# Fitting a minibinder to a response regulator receiver domain

Let's begin with a tryptophan. It sat on a helix of our target, a response regulator receiver domain-containing protein from Rhodobacterales, in a site where greasy side chains mingled with acidic ones. Facing it was an 81-residue minibinder. Every structure and binding effect here was predicted by a model, so please take none as an experimental result.

Target sequence: MANGTGSPLRDPGDRSVVIVEDDVLIAEDLAWMCRDFDLSVLETFYVGEGTAERILELAPRYVLMDVRLGGAIDGVEVARLVHDEAPSIRVVFVTGSNEPPTIQRINEDHPHRILIKPIAPQDLREAVEG

Starting binder: MPRYRRFSEKAKRILRENLEPKVKQLDDIYEEIERLKKELEEIGSGTEDGKKLGRKIFNLEMDFIWLTLAFIRFYIEEFLQ

Here is the predicted structure of the unmutated complex.
Amino acid sequence: MANGTGSPLRDPGDRSVVIVEDDVLIAEDLAWMCRDFDLSVLETFYVGEGTAERILELAPRYVLMDVRLGGAIDGVEVARLVHDEAPSIRVVFVTGSNEPPTIQRINEDHPHRILIKPIAPQDLREAVEG
Amino acid sequence: MPRYRRFSEKAKRILRENLEPKVKQLDDIYEEIERLKKELEEIGSGTEDGKKLGRKIFNLEMDFIWLTLAFIRFYIEEFLQ
């Protein structure tokens, strides 16, 4: 699979997602919601370090990106790295409410959508269906 | 995928190894909500700052509910099935 690198593997298509969320409980609920919408969850990552490289290798259609990750690199930085190399990947940010400086940082990456926690299934469905 | 199975084996392993920290996280969220409610009483819910704080409290309460329900589902799936 690798886009632009010449892999002969089948493209996951428009129904693929990677989830980046440091809370395991939330990440699994998001994955379950995605699967309920017939999205293929390619991988779930709980940290920011090394994740951009893996996202680029997996080449998903969507990334659900938590802004806060528990390590040295937050979700906005991961998204920036992904956007610089593969701007066609649609990043959907998931954020806690009312973080104005963070919202400004997010919008610099031209996100597909910003969702405010807690995420209702309908909100996520609209973000990935359009 | 079966409707009642929500957690991967990877997630279950992580949660089993971190039960006490997860309970502490929930307790900390509850305490923060209570602290913010006290602040709201002091600044007044009808002011612009009060309305903003009220929305923050509401969203944090919804986070708490979501995490608590998810933890209960994990416990049921892991220990009661």
């Amino acid at each position: 699979m690798a886009n632009g690198t010449g892999s002969p593997l089948r493209d996951p298509g428009d129904r693929s997602v990677v989830i980046v969320e440091d809370d395991v409980l939330i990440a699994e609920d998001l994955a379950w919601m995605c699967r309920d919408f017939d999205l293929s969850v390619l991988e779930t990552f709980y940290v920011g370090e090394g994740t951009a490289e893996r996202i680029l290798e997996l080449a998903p259609r969507y990334v659900l990106m938590d802004v806060r990750l528990g390590g040295a690199i937050d979700g906005v930085e991961v998204a920036r790295l992904v956007h610089d190399e593969a701007p066609s990947i649609r990043v959907v940010f998931v954020t806690g409410s009312n973080e104005p400086p963070t919202i400004q940082r997010i919008n610099e990456d031209h996100p597909h959508r910003i969702l405010i926690k807690p995420i209702a299934p309908q909100d996520l469905r609209e973000a990935v269906e359009g | 995928m079966p409707r009642y199975r929500r957690f991967s084996e990877k997630a279950k392993r992580i949660l089993r190894e971190n039960l006490e920290p997860k309970v502490k996280q929930l307790d900390d969220i509850y305490e923060e909500i209570e602290r913010l409610k006290k602040e709201l009483e002091e600044i007044g819910s009808g002011t612009e700052d009060g309305k903003k704080l009220g929305r923050k409290i509401f969203n944090l309460e919804m986070d708490f509910i979501w995490l608590t329900l998810a933890f209960i589902r994990f416990y049921i799936e892991e220990f009661l099935q």

The binder presented an N-terminal loop and two helices. The loop lay by the target's Glu28, Asp29 and Trp32, helix 1 ran past Asp23, Val24 and Tyr46, and helix 2 reached Ile26 and Pro118. All three touched the target's Leu25. Each mutant was made from the running best and compared with it.

## The helices over Leu25

With F71H, the design became a far poorer predicted binder. The binder's Phe71, on helix 2, had rested against the target's Leu25, and with histidine the model found no convincing placement. A polar ring was presumably a poor partner for leucine.

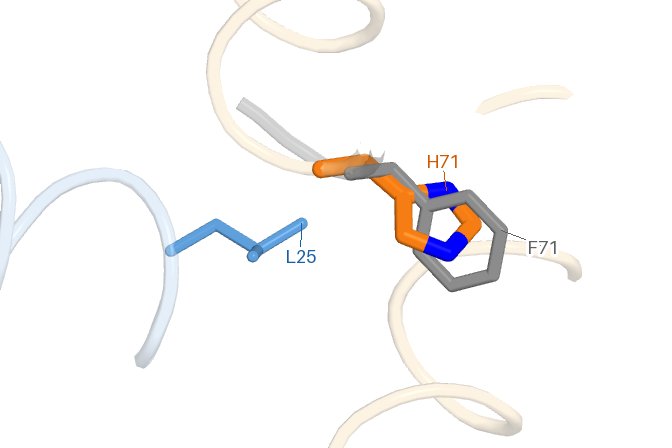
F71H beside the target's Leu25, overlaid on the earlier pose, with the old side chain gray, the new one orange and the target blue. Dashes in these pictures mark polar contacts in a single prediction; the text follows the consensus of the predictions, so the two can differ.

L15I and K22D, both on helix 1, made binding much less likely, by the model. Leu15 had covered the target's Val24 and Leu25, while Lys22 had touched Leu25 and formed a salt bridge with Asp23. No reliable pose remained. Acid facing acid was one suspect, but isoleucine's different branching could also have hurt.

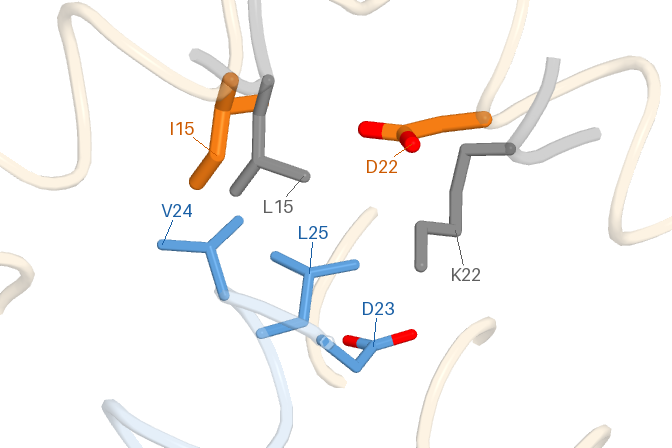
L15I and K22D with the target's Asp23, Val24 and Leu25.

F74W, on helix 2, gave a poorer predicted binder. Both rings only grazed the target's Leu25, and the binder's Arg5 even gained a salt bridge with Asp29, so the contacts left this loss unexplained.

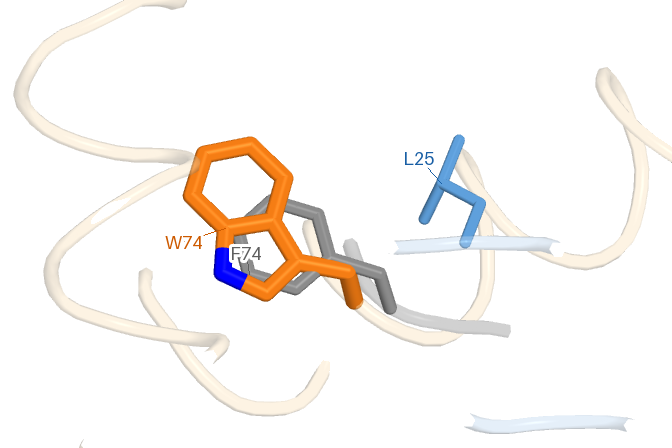
F74W near the target's Leu25.

## The outskirts and the region around Glu28

R3D with K52N left the modelled interface about as good as before. Neither the binder's position 3, in the loop, nor 52, on helix 2, had a lasting target contact before or after. The starting design remained the running best.

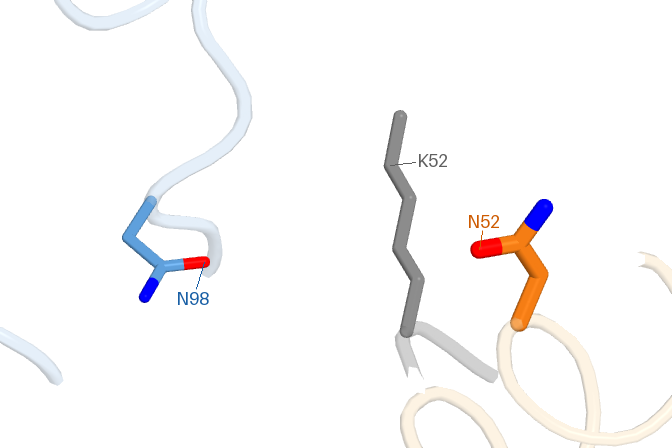
K52N with the target's Asn98.

R3M, again with K52N, also made no real difference to predicted binding. Methionine found no steady partner either, suggesting that these outlying positions cared little about charge.

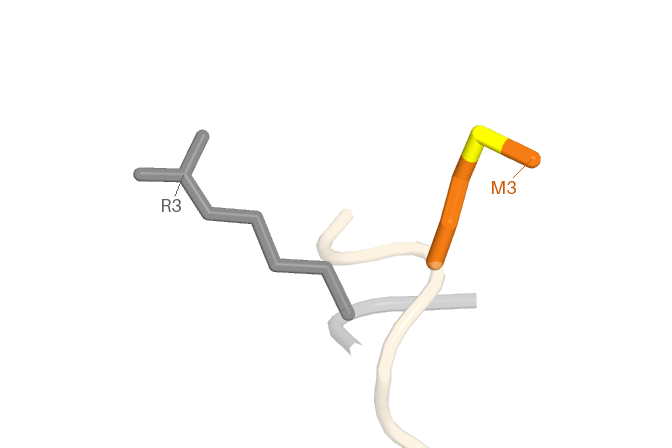
R3M, with the old binder overlaid on the new pose and no target residue near enough to draw.

Under A11I and D63Y, the modelled interface deteriorated sharply. The binder's Ala11, on helix 1, had nestled against the target's Glu28, and Asp63, on helix 2, had brushed Lys117 and Pro118. The mutant could not be placed with confidence. Both substitutions added bulk, and either might have caused crowding.

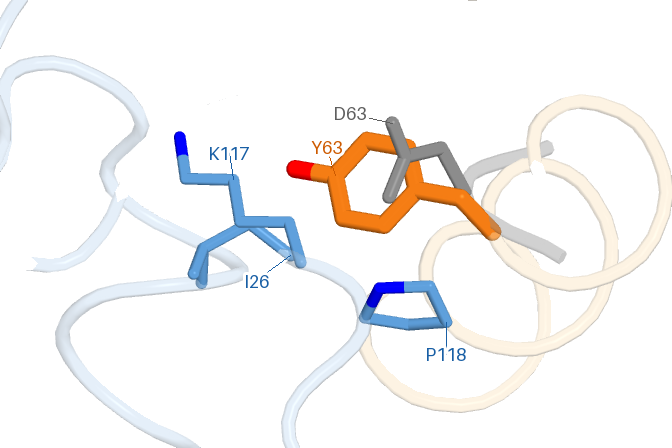
D63Y overlaid on the earlier pose, by the target's Ile26, Lys117 and Pro118.

The mutant carrying R6H and F71W was far less likely to bind, by the model, and its pose was uncertain. The binder's Arg6 had paired with the target's Asp29 and leaned on Trp32. Histidine would offer less charge and reach there, while tryptophan may have overfilled Phe71's place by Leu25. The pair did not tell us which mattered.

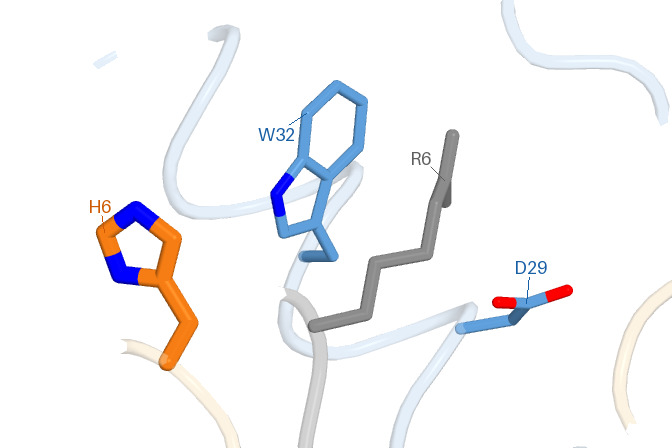
R6H overlaid on the earlier pose, with the target's Asp29 and Trp32.

A11L alone produced a much poorer predicted binder, with no dependable pose. Alanine had fitted against the target's Glu28 with just a methyl group, so I inferred that there was little room to spare. That could also account for the earlier mutant containing A11I.

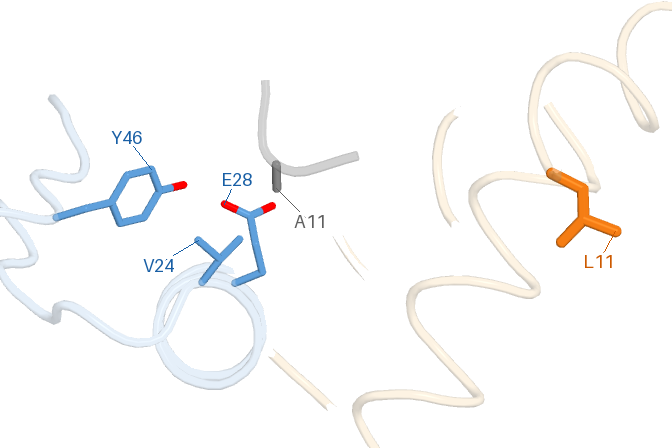
A11L overlaid on the earlier pose, among the target's Val24, Glu28 and Tyr46.

## The Lys117–Pro118 loop

With D63M, the modelled interface improved. Where the binder's aspartate had hardly reached the target's Lys117 and Pro118, methionine settled against both. Its flexible, nonpolar chain probably suited the proline ring and the hydrocarbon stem of the lysine. Elsewhere, the binder's Asn59 gained a hydrogen bond to the Lys117 backbone, and Arg5 a salt bridge with Asp29. This mutant became the running best.

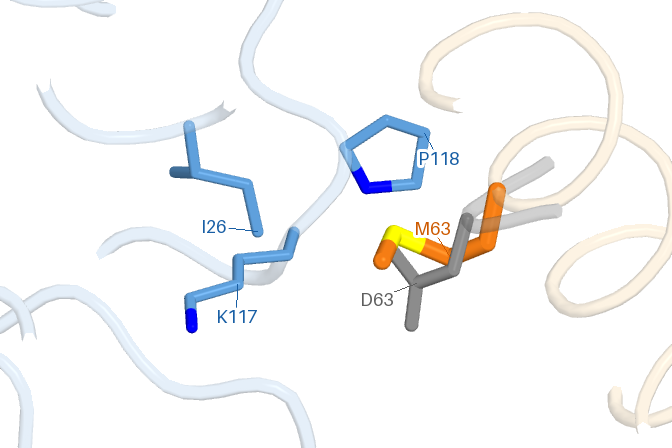
D63M with the target's Ile26, Lys117 and Pro118.

F7E and W66F together made a far poorer predicted binder that lacked a credible pose. The binder's Phe7 had lain across the target's Leu25, Glu28 and Trp32. Trp66 had spanned Ile26, Asp29 and Lys117 through Ile119, hydrogen bonding to Asp29. One substitution brought an acid toward Glu28 and the other removed a hydrogen-bond donor, so either could have been costly.

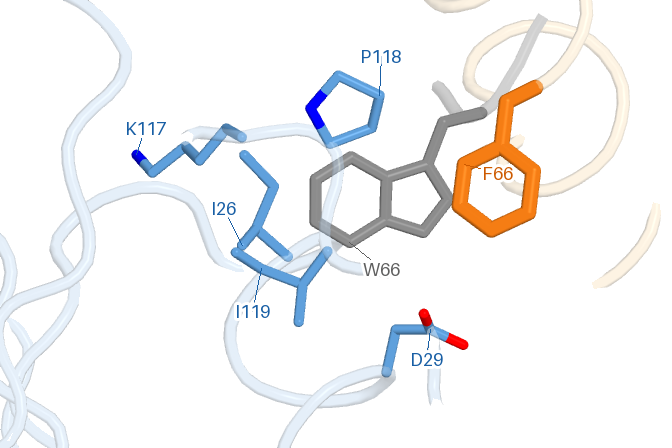
W66F overlaid on the earlier pose, with the target's Ile26, Asp29, Lys117, Pro118 and Ile119.

## The rim by Trp32 and Tyr46

After R6K and K10E, the design was about as likely to bind, by the model, and neither was kept. The binder's residue 6 retained a backbone hydrogen bond to the target's Trp32. On helix 1, glutamate lay against Tyr46 as lysine had, suggesting that this contact depended more on the side chain's stem than on its charge.

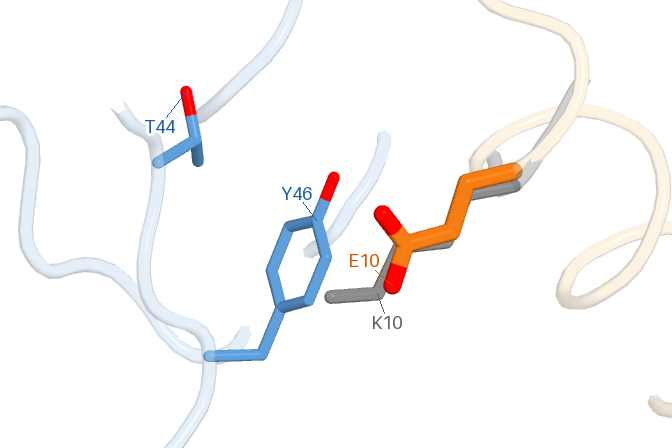
K10E with the target's Thr44 and Tyr46.

R6D with Q25N caused the modelled interface to deteriorate severely, leaving no trustworthy pose. The binder's Gln25, on helix 1, had by then only skimmed the target's Asp23. Arg6 had bonded to Trp32 through the backbone, but an aspartate there might have been repelled by the acidic surface nearby. Neither substitution was tested alone.

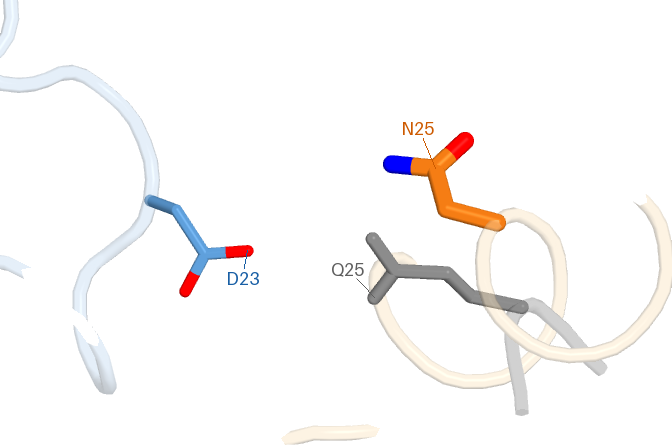
Q25N overlaid on the earlier pose, near the target's Asp23.

Combining S8I and R73W made binding far less likely, by the model, and the placement became doubtful. The binder's Ser8 had held the target's Glu28 through backbone and side-chain hydrogen bonds, and isoleucine had no hydroxyl to offer. Arg73, on helix 2, had only just reached Trp32, though a bulky ring there may have added to the trouble.

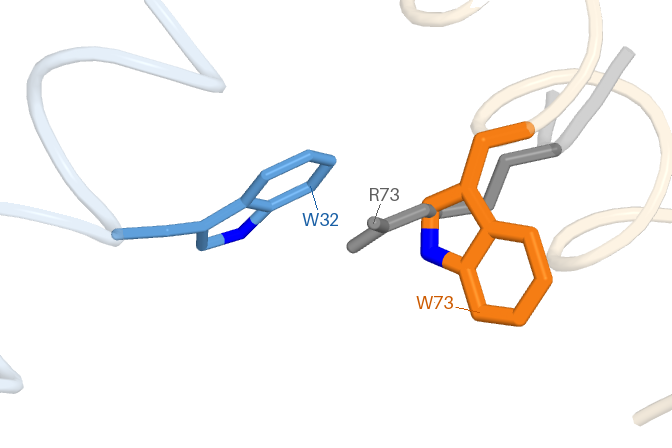
R73W overlaid on the earlier pose, beside the target's Trp32.

R5L was neither a better nor a poorer predicted binder. The binder's Arg5 had formed salt bridges with the target's Asp29 and Asp36 and rested on Trp32, which leucine scarcely touched. Trp66 also lost its packing against Asp29. But Arg6 took up contacts with Asp29 and Trp32, apparently compensating. The running best kept Arg5.

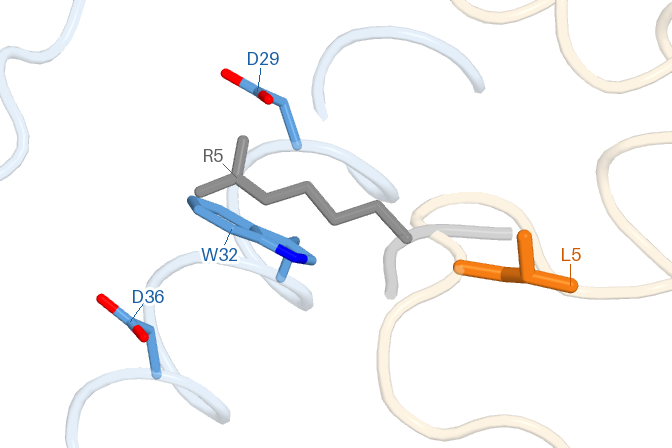
R5L with the target's Asp29, Trp32 and Asp36.

## Along the Leu25–Asp29 helix and its flanks

F74I yielded a much poorer predicted binder, with no settled pose. The binder's Phe74 had made only glancing contact with the target's Leu25, yet neither tryptophan nor isoleucine could stand in for it. Perhaps it supported the binder's own fold, although the target contacts could not show that.

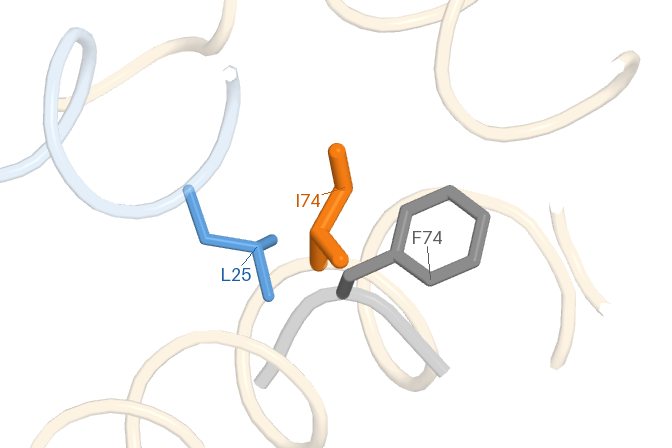
F74I near the target's Leu25.

R3K with A70L gave a better predicted binder. On helix 2, Ala70 had touched the target's Leu25, and leucine kept that contact while extending to Asp29. Arg3 had by then acquired a salt bridge and a hydrogen bond with Asp36, both of which lysine lost. Fuller packing at position 70 seemed the likelier explanation, though it was never isolated. Both substitutions joined D63M in the running best.

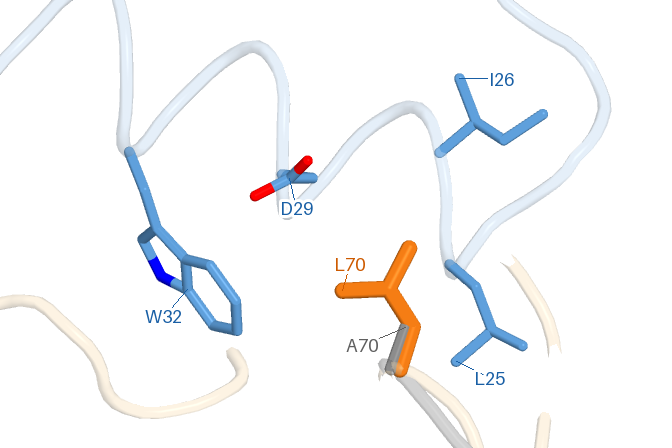
A70L with the target's Leu25, Ile26, Asp29 and Trp32.

With K10R and Q25E, the modelled interface held roughly level, and neither was carried forward. The binder's new Arg10 stayed against the target's Tyr46 and added a hydrogen bond to the Thr44 backbone, while Glu25 brought negative charge close to Asp23. These effects may have cancelled, or both may have been small.

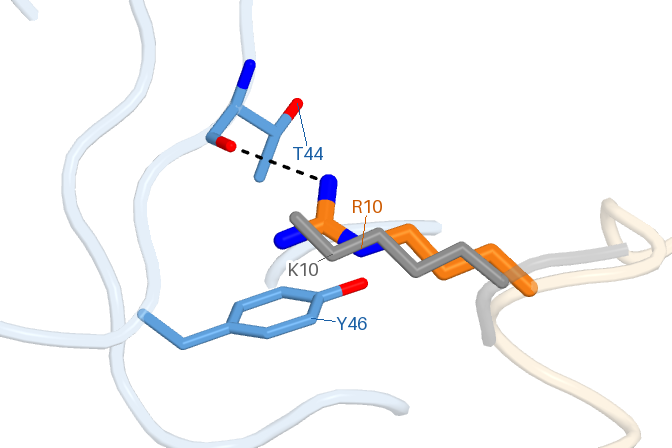
K10R with the target's Thr44 and Tyr46.

R6V and A11E left the design much less likely to bind, by the model. Valine lost the backbone bond to the target's Trp32, and glutamate put a like charge beside Glu28, where larger residues had already fared badly. The binder's Phe7 left Leu25 and Trp32, and Arg5 lost Asp36. New contacts from Pro2 to Trp32, Leu70 to Ile26 and Arg73 to Asp29 evidently did not compensate.

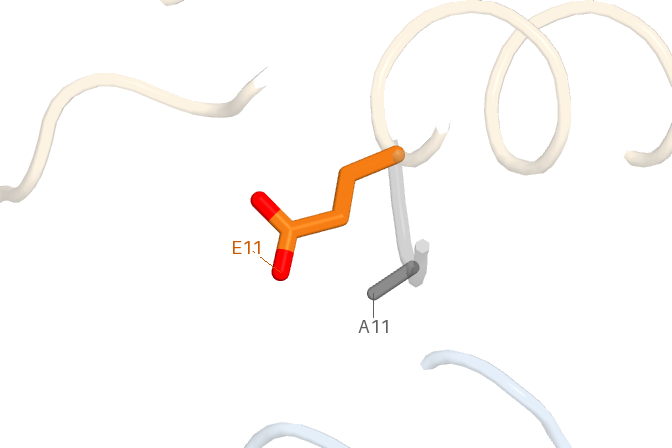
A11E, with the old binder overlaid on the new pose and no target residue within drawing range.

The modelled interface deteriorated with W66H and F71V. The binder's His66 kept the hydrogen bond to the target's Asp29 and the contact with Pro118, but gave up Ile26, Lys117 and Ile119. Val71 hardly reached Leu25. Leu70 gained contact with Trp32, while Asn59 lost its bond to Lys117. Both smaller side chains covered less surface, so they may have shared the cost.

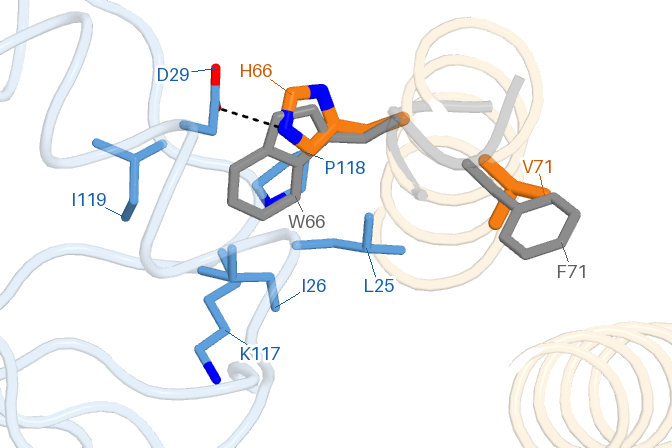
W66H and F71V with the target's Leu25, Ile26, Asp29, Lys117, Pro118 and Ile119.

## The whole interface

The best design overall carried R3K, D63M and A70L. It was a far better predicted binder than the start, and the model was confident of its interface.

Final binder: MPKYRRFSEKAKRILRENLEPKVKQLDDIYEEIERLKKELEEIGSGTEDGKKLGRKIFNLEMMFIWLTLLFIRFYIEEFLQ

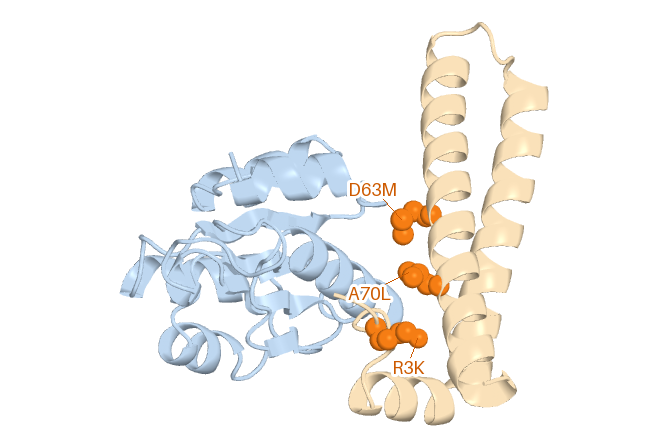
The final complex, with the target pale blue, the binder pale orange and the side chains changed from the start as orange spheres.

So what did this target want? The predictions favored nonpolar cover for its Val24, Leu25 and Ile26, supplied by the binder's Phe7, Ile14, Leu15, Leu67, Leu70 and Phe71. Against its Lys117–Pro118 loop they favored a flexible methionine at 63, alongside Trp66, which combined broad packing with a hydrogen bond to Asp29. The strongest single-substitution evidence was for Met63, for a small alanine at 11, and for phenylalanine at 71 and 74.

Around that core, the favored designs offered the target's acids complementary partners: Lys22 for Asp23, Ser8 for Glu28, and Arg5 for Asp36. Binder positions 3, 5, 10 and 52 tolerated the changes tried, and position 6 accepted lysine. The predictions argued against bulk at 11, a polar ring at 71, and either replacement tried at 74. More tentatively, since these came in pairs, they argued against shrinking Trp66 or placing acids at binder positions 6, 7, 11 or 22.